A tryptophan lies across a sheet of strands in the target, a collagen triple helix repeat family protein from Eubacteriales. With nearby methionines, it offers a greasy surface to the two helices of a 63-residue minibinder.

Target sequence: MTGATGVGIAEYAYIYNLGLQVVPIEADISFSNNGVILGNITHALGTAPIILGDAGTYSIWFNASCNEPNQFALFQNGAAVAGAIYGSGAGTQPNPGMVMVIANAGDVLTLRNHSSAAAVTLQTLAGGTQSNADAAILIQKMT

Starting binder: SNGEPMSAEELLELREEMMEMYMEMQEAEESGSMSKKELQEMKKELQEMVMEYMQGFIKYAAQ

The predicted pose of the binder on its target:
Amino acid sequence: MTGATGVGIAEYAYIYNLGLQVVPIEADISFSNNGVILGNITHALGTAPIILGDAGTYSIWFNASCNEPNQFALFQNGAAVAGAIYGSGAGTQPNPGMVMVIANAGDVLTLRNHSSAAAVTLQTLAGGTQSNADAAILIQKMT
Amino acid sequence: SNGEPMSAEELLELREEMMEMYMEMQEAEESGSMSKKELQEMKKELQEMVMEYMQGFIKYAAQ
Repeated sequence: MTGATGVGIAEYAYIYNLGLQVVPIEADISFSNNGVILGNITHALGTAPIILGDAGTYSIWFNASCNEPNQFALFQNGAAVAGAIYGSGAGTQPNPGMVMVIANAGDVLTLRNHSSAAAVTLQTLAGGTQSNADAAILIQKMT
Repeated sequence: SNGEPMSAEELLELREEMMEMYMEMQEAEESGSMSKKELQEMKKELQEMVMEYMQGFIKYAAQ
């Protein structure tokens, strides 16, 4: 098993969305693609949930880039993680965030349009002619 | 910095700094020791660091 040995992380996953997606208030982002994955983190393409197969402490890094001002939050097993609501007061720019969570084996993560004023549209073709990663989540197991 | 790939050491340092900022913000919010404005300023700084870290880690892991 090869990991990011220079940075000491045994399990990680980069999971992202390409293309247009309308996300209603209190709906979760569906992620169309899996990038690099090492360990027991799983995600079925085109779905919202990401499964943490192993118990541990995780750092979770995420972004949603919407046409509209927005607030997104990380949810764990259907509950908002404390301190995980991040907002952008303007559209057409990234709305990144990070949190740390303690997880049991099998815990489920989602990235939810939790408290925006309205449904939002993930911004595709931003600044160019190719589909961009308009939502992304990077998961790293710390312990 | 800008335009240069991050080394493993730089990634570890940035991650540690961000984790410390996150924990400080959580503690300050629970204790009320920091104003809403101060918390929002830290949160915005953290948001900028998130983009740098994600991009840097993804490039590093793909090598």

Each variant is compared with the parent sequence, meaning the best design so far. All structures and changes in binding are computed predictions, unconfirmed by measurement.

Problem: What does M23Q/M51Q/Y60F do to the starting binder?

Solution: It comes out far behind in the prediction. Binder Met51 had rested on target Asn63 and Pro96, and Tyr60 on target Ala4, while Met23 grazed target Met100. A polar side chain at 51 may be costly, but the variant cannot be placed reliably and no edit is isolated.

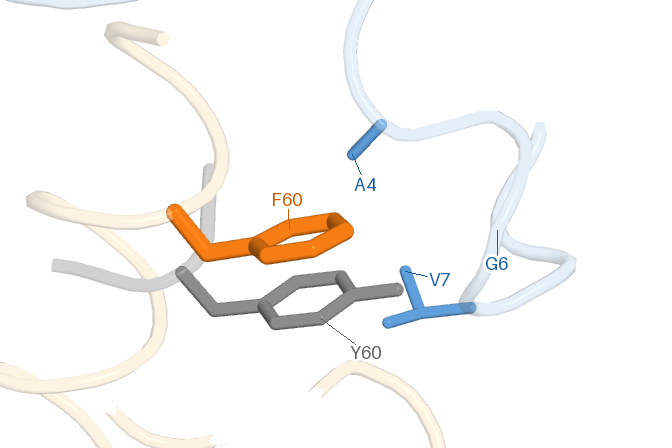
Y60F near target Ala4, Gly6 and Val7, with the old side chain gray, the new one orange and target residues blue. Only one of the repeated predictions is pictured each time, with dashes for its possible hydrogen bonds; the text follows the consensus of the predictions, so the two can differ.

Problem: How does Y22W, in the first helix, fare?

Solution: Predicted affinity is higher, and the edit is kept. Both rings lie against target Met98, Val99 and Met100, but the hydrogen bond moves from the backbone of target Ala82 to that of Met98. The broader indole probably covers this nonpolar patch better.

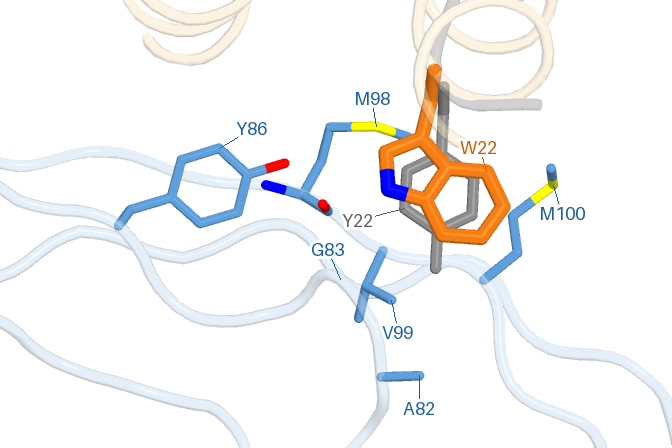
Y22W beside target Ala82, Met98, Val99 and Met100.

Problem: What follows from W22Y/Q26D/Q47M?

Solution: Predicted affinity is far lower, with no dependable binding arrangement. Besides undoing the tryptophan gain, the variant removes binder Gln47, which hydrogen-bonded to target Asn95 and the backbones of Gly87 and Pro96. Methionine cannot replace those bonds, which plausibly matters more than binder Gln26's faint contact with target Gly83.

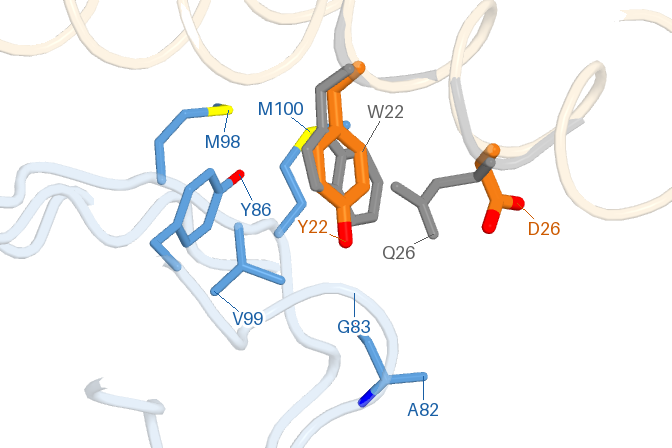
W22Y/Q26D laid onto the parent's pose, near target Gly83, Met98 and Met100.

Problem: Where does L12M/M51L, with an edit in each helix, land?

Solution: It lands ahead in the prediction and becomes the parent sequence. Binder Met12 keeps leucine's contact with target Val7, while Leu51 adds target Pro94 to Asn63 and Pro96. Binder Arg15 also gains a hydrogen bond to the target's Val7 backbone, and Phe57 meets target Gln140. Branched leucine may fit the prolines better, though either edit could be responsible.

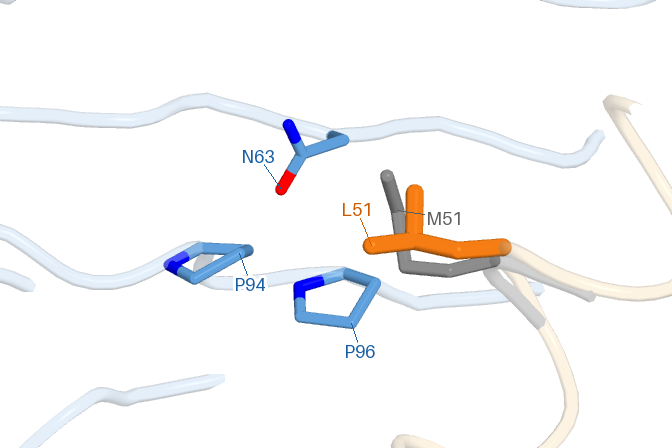
M51L beside target Asn63, Pro94 and Pro96.

Problem: Does M19Y/I58A help or hurt?

Solution: The variant falls far behind in the prediction. Binder Tyr19 retains target Met100 and Met142, reaches Trp61 and hydrogen-bonds to Ser59, and binder Ala58 still touches target Tyr14. However, binder Arg15 loses target Met142, and Gln47 loses its bond to target Gly87. The bulky ring may displace its neighbours, or alanine may cover too little.

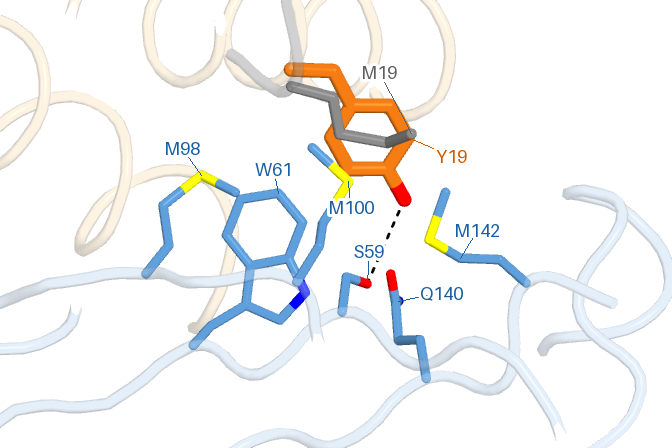
M19Y among target Ser59, Trp61, Met100 and Met142.

Problem: What is the effect of R15H alone?

Solution: Predicted affinity is lower. Histidine stays against target Trp61 and Met142 and bonds to Gln140, but gives up Ile9 and the Val7 backbone bond. Binder Met19 also loses target Met142. Arginine's length seems useful for reaching the target's N-terminal loop.

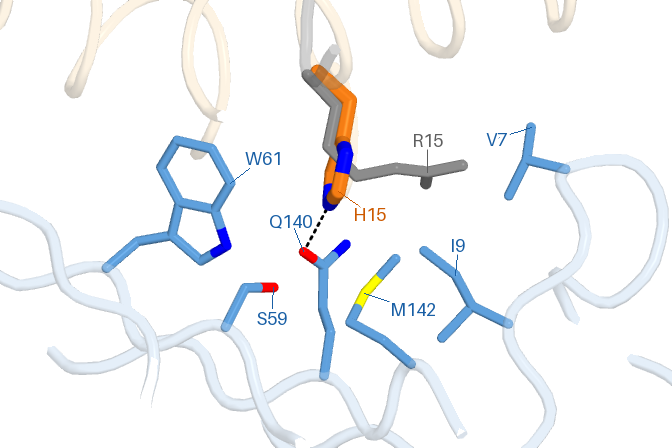
R15H with target Val7, Ile9, Trp61 and Gln140.

Problem: How does W22K compare with the parent sequence?

Solution: It comes out behind in the prediction. Lysine hydrogen-bonds to target Tyr86 and the Gly83 backbone and still touches Met98, but leaves Val99 and Met100. Binder Gln47 loses its bond to target Gly87. The new polar contacts apparently cannot repay the lost ring surface.

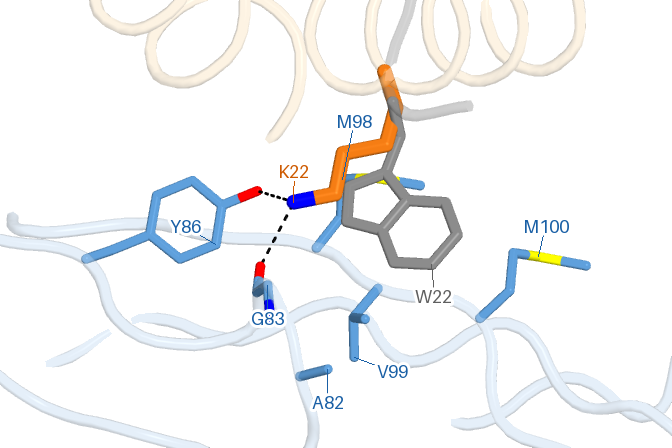
W22K near target Gly83, Tyr86, Met98 and Met100.

Problem: What happens with F57S, in the second helix?

Solution: Predicted affinity is far lower, and the binder's placement becomes uncertain. Its Phe57 had nestled among target Val7, Ile9, Tyr12, Leu138 and Gln140. Small, polar serine presumably leaves this largely hydrophobic pocket empty.

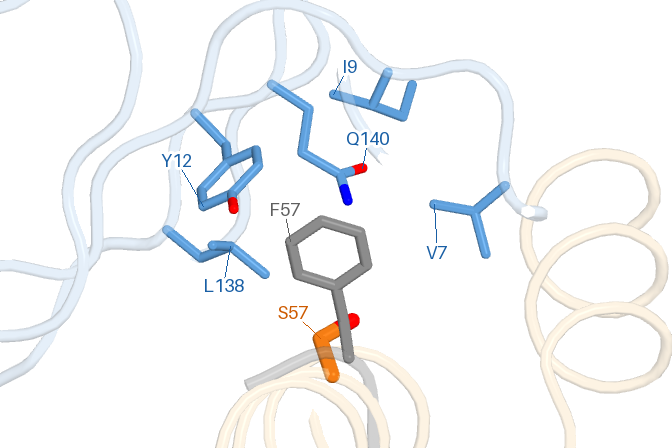
F57S laid onto the parent's pose, among target Val7, Ile9, Tyr12 and Leu138.

Problem: What does M19I/M23Y/I58V bring?

Solution: It comes out ahead in the prediction, and all three edits carry forward. Binder Ile19 adds target Trp61 to Met100 and Met142. Binder Tyr23 settles on target Met100, where methionine had no lasting contact, and Val58 keeps target Tyr14. Wider nonpolar coverage is a likely reason, although the contributions cannot be separated.

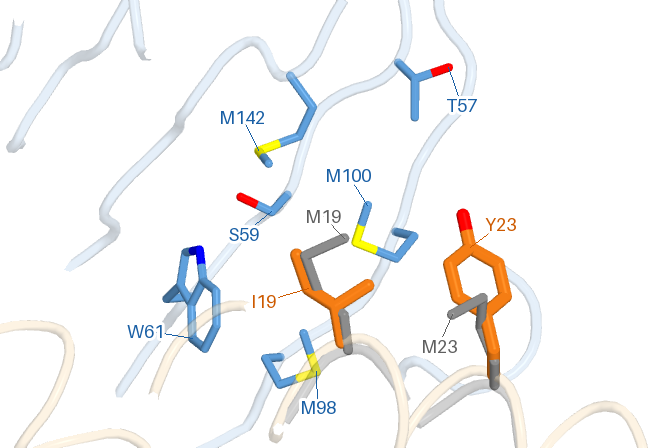
M19I/M23Y beside target Trp61, Met100 and Met142.

Problem: How does L51K/F57V perform?

Solution: The prediction puts it far behind, without a trustworthy model of the complex. Lysine would bring charge to target Pro94 and Pro96, where leucine sat, while valine would shrink the side chain spanning target Ala4, Val7, Tyr12, Leu138 and Gln140. Either could be damaging.

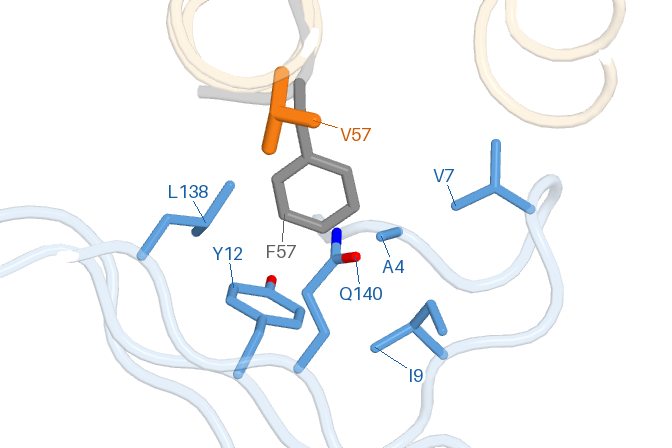
F57V laid onto the parent's pose, near target Val7, Tyr12 and Leu138.

Problem: Which way does A8R/R15F/V50N move the design?

Solution: Predicted affinity is much lower. Binder position 8 stays marginal, but Phe15 loses target Ile9 and the Val7 backbone bond. Binder Asn50 bonds to the backbone of target Gly97 but loses Met98. Binder Leu11 also leaves target Val7, and Lys43 loses its bond to target Ile85. A looser hold on the loop and an amide in greasy surroundings may both contribute.

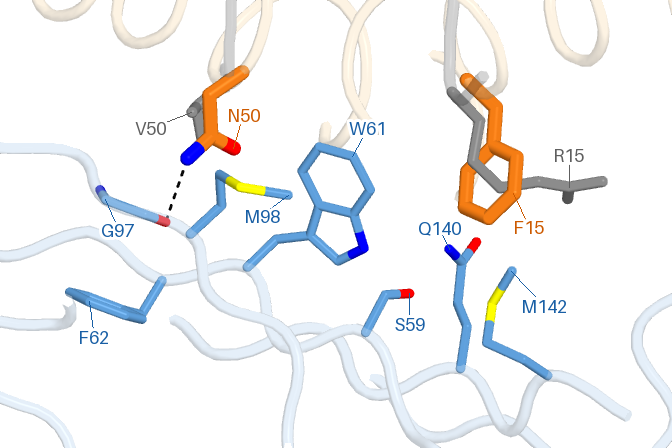
R15F/V50N around target Trp61, Gly97, Met98 and Met142.

Problem: What about A8T/K43L/V50L?

Solution: This variant is far behind in the prediction, with no convincing placement. Leucine cannot make binder Lys43's hydrogen bond to the target's Ile85 backbone, and at 50 it may crowd target Trp61 and Pro96, where valine fitted. Binder Ala8 only skimmed the target, making it a weaker suspect.

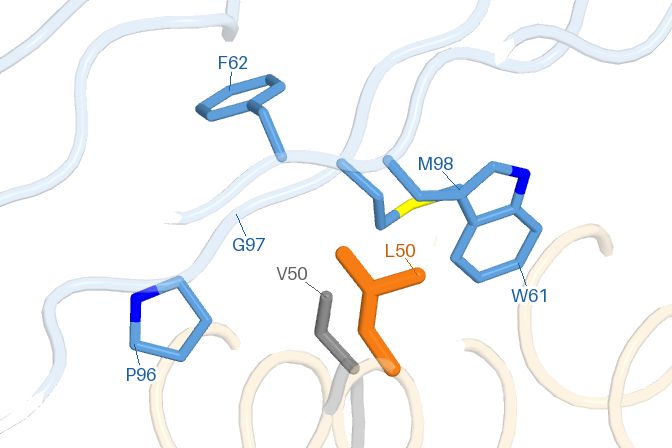
V50L laid onto the parent's pose, beside target Trp61, Pro96 and Gly97.

Problem: What does S7T do?

Solution: Predicted affinity is about unchanged, and the parent sequence stays. Neither side chain in this binder loop touches the target consistently, so an added methyl group probably matters little.

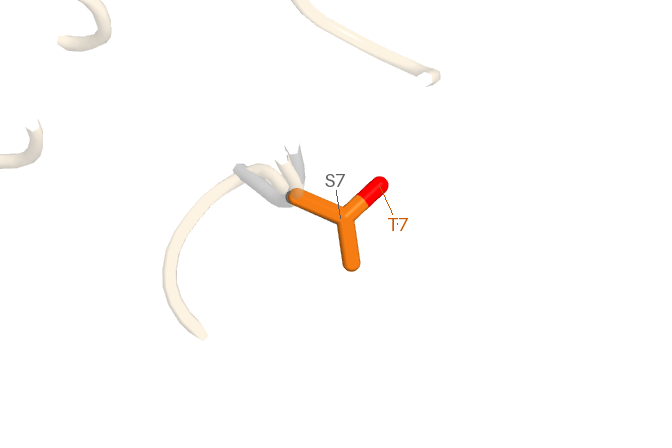
S7T, with no target residue close enough to draw.

Problem: Where does M18L/V50T stand?

Solution: It comes out roughly level in the prediction and is not kept. Binder Leu18 preserves contact with target Trp61, while Thr50 keeps target Trp61 and Gly97 but loses Pro96 and Met98. Binder Leu46 gains target Tyr86, and Met54 loses target Ile137. Threonine's valine-like shape may explain the tolerance.

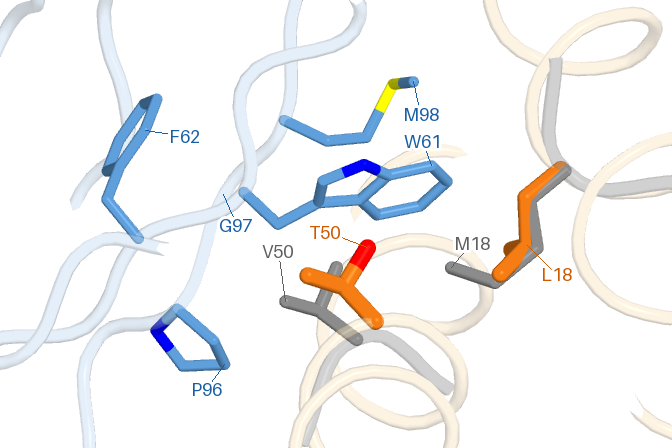
M18L/V50T near target Trp61, Pro96, Gly97 and Met98.

Problem: How does F57Y/Q63M turn out?

Solution: Predicted affinity is far lower. Binder Tyr57 retains target Tyr12 and Leu138 but loses Ala4, Val7 and Gln140, and binder Leu11, Arg15 and Leu51 shed contacts too. Binder position 63 makes no lasting contact either way, so the added hydroxyl is the likelier cause.

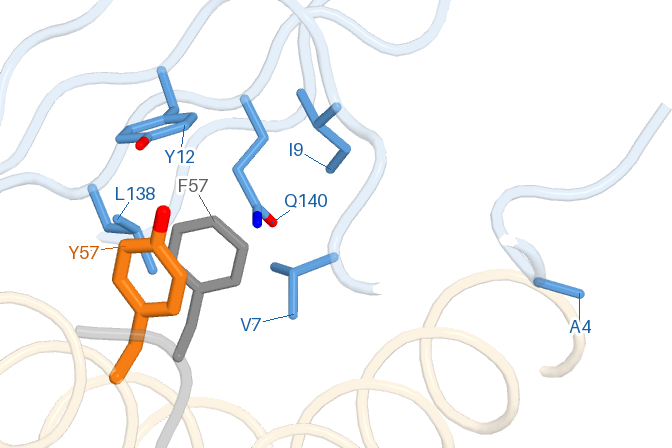
F57Y among target Ala4, Val7, Tyr12 and Leu138.

Problem: What comes of reversing a charge with E29K?

Solution: The prediction is about level, so the parent sequence is retained. Glutamate had no stable target contact and lysine merely brushes target Gly83, suggesting a peripheral position.

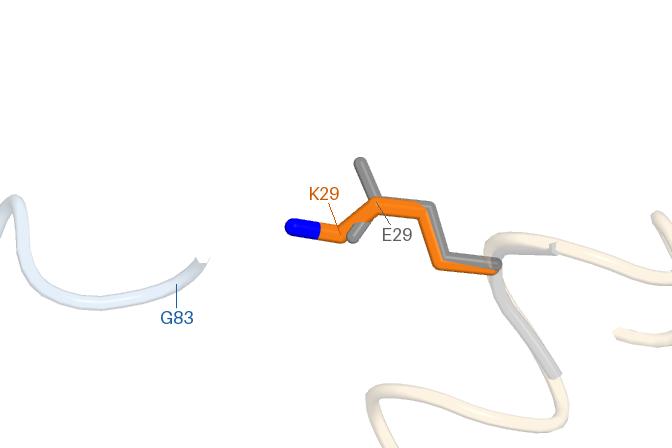
E29K near target Gly83.

The best design carries L12M/M19I/Y22W/M23Y/M51L/I58V and comes out far ahead of the start in the prediction, with a confidently modelled interface.

Final binder: SNGEPMSAEELMELREEMIEMWYEMQEAEESGSMSKKELQEMKKELQEMVLEYMQGFVKYAAQ

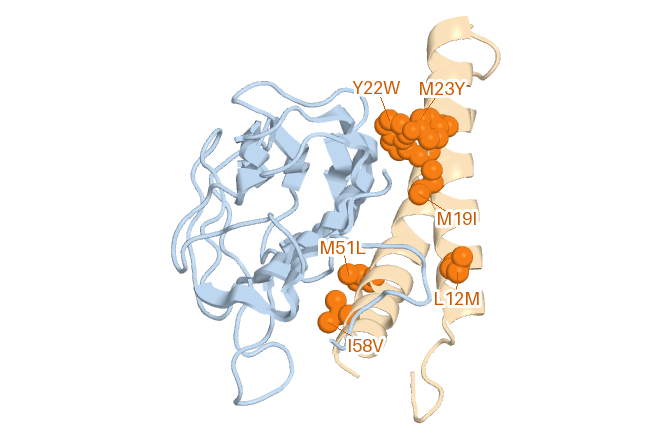
The final complex, with the target pale blue, the binder pale orange and side chains that differ from the start as orange spheres.

The predictions favor broad nonpolar coverage of the target's Trp61 and methionines. On the binder's first helix, that means tryptophan at 22, the only gain isolated to one edit, with Ile19 and Tyr23 supported as part of a group. On the second, they favor phenylalanine at 57, leucine at 51 against the target's prolines, and a valine-sized residue at 50. Binder Tyr53 and Met54 also cover target Trp61 and Leu138, but are untested.

Around this core, the models favor keeping binder Arg15 and, less certainly, Lys43 and Gln47, all of which hydrogen-bond to the target's backbone. They argue against lysine at 22 and serine at 57 and, from combined edits only, against valine or tyrosine at 57, polar residues at 51, and larger side chains at 19 or 50. A new hydrogen bond is generally a poor predicted trade here if it costs nonpolar contact.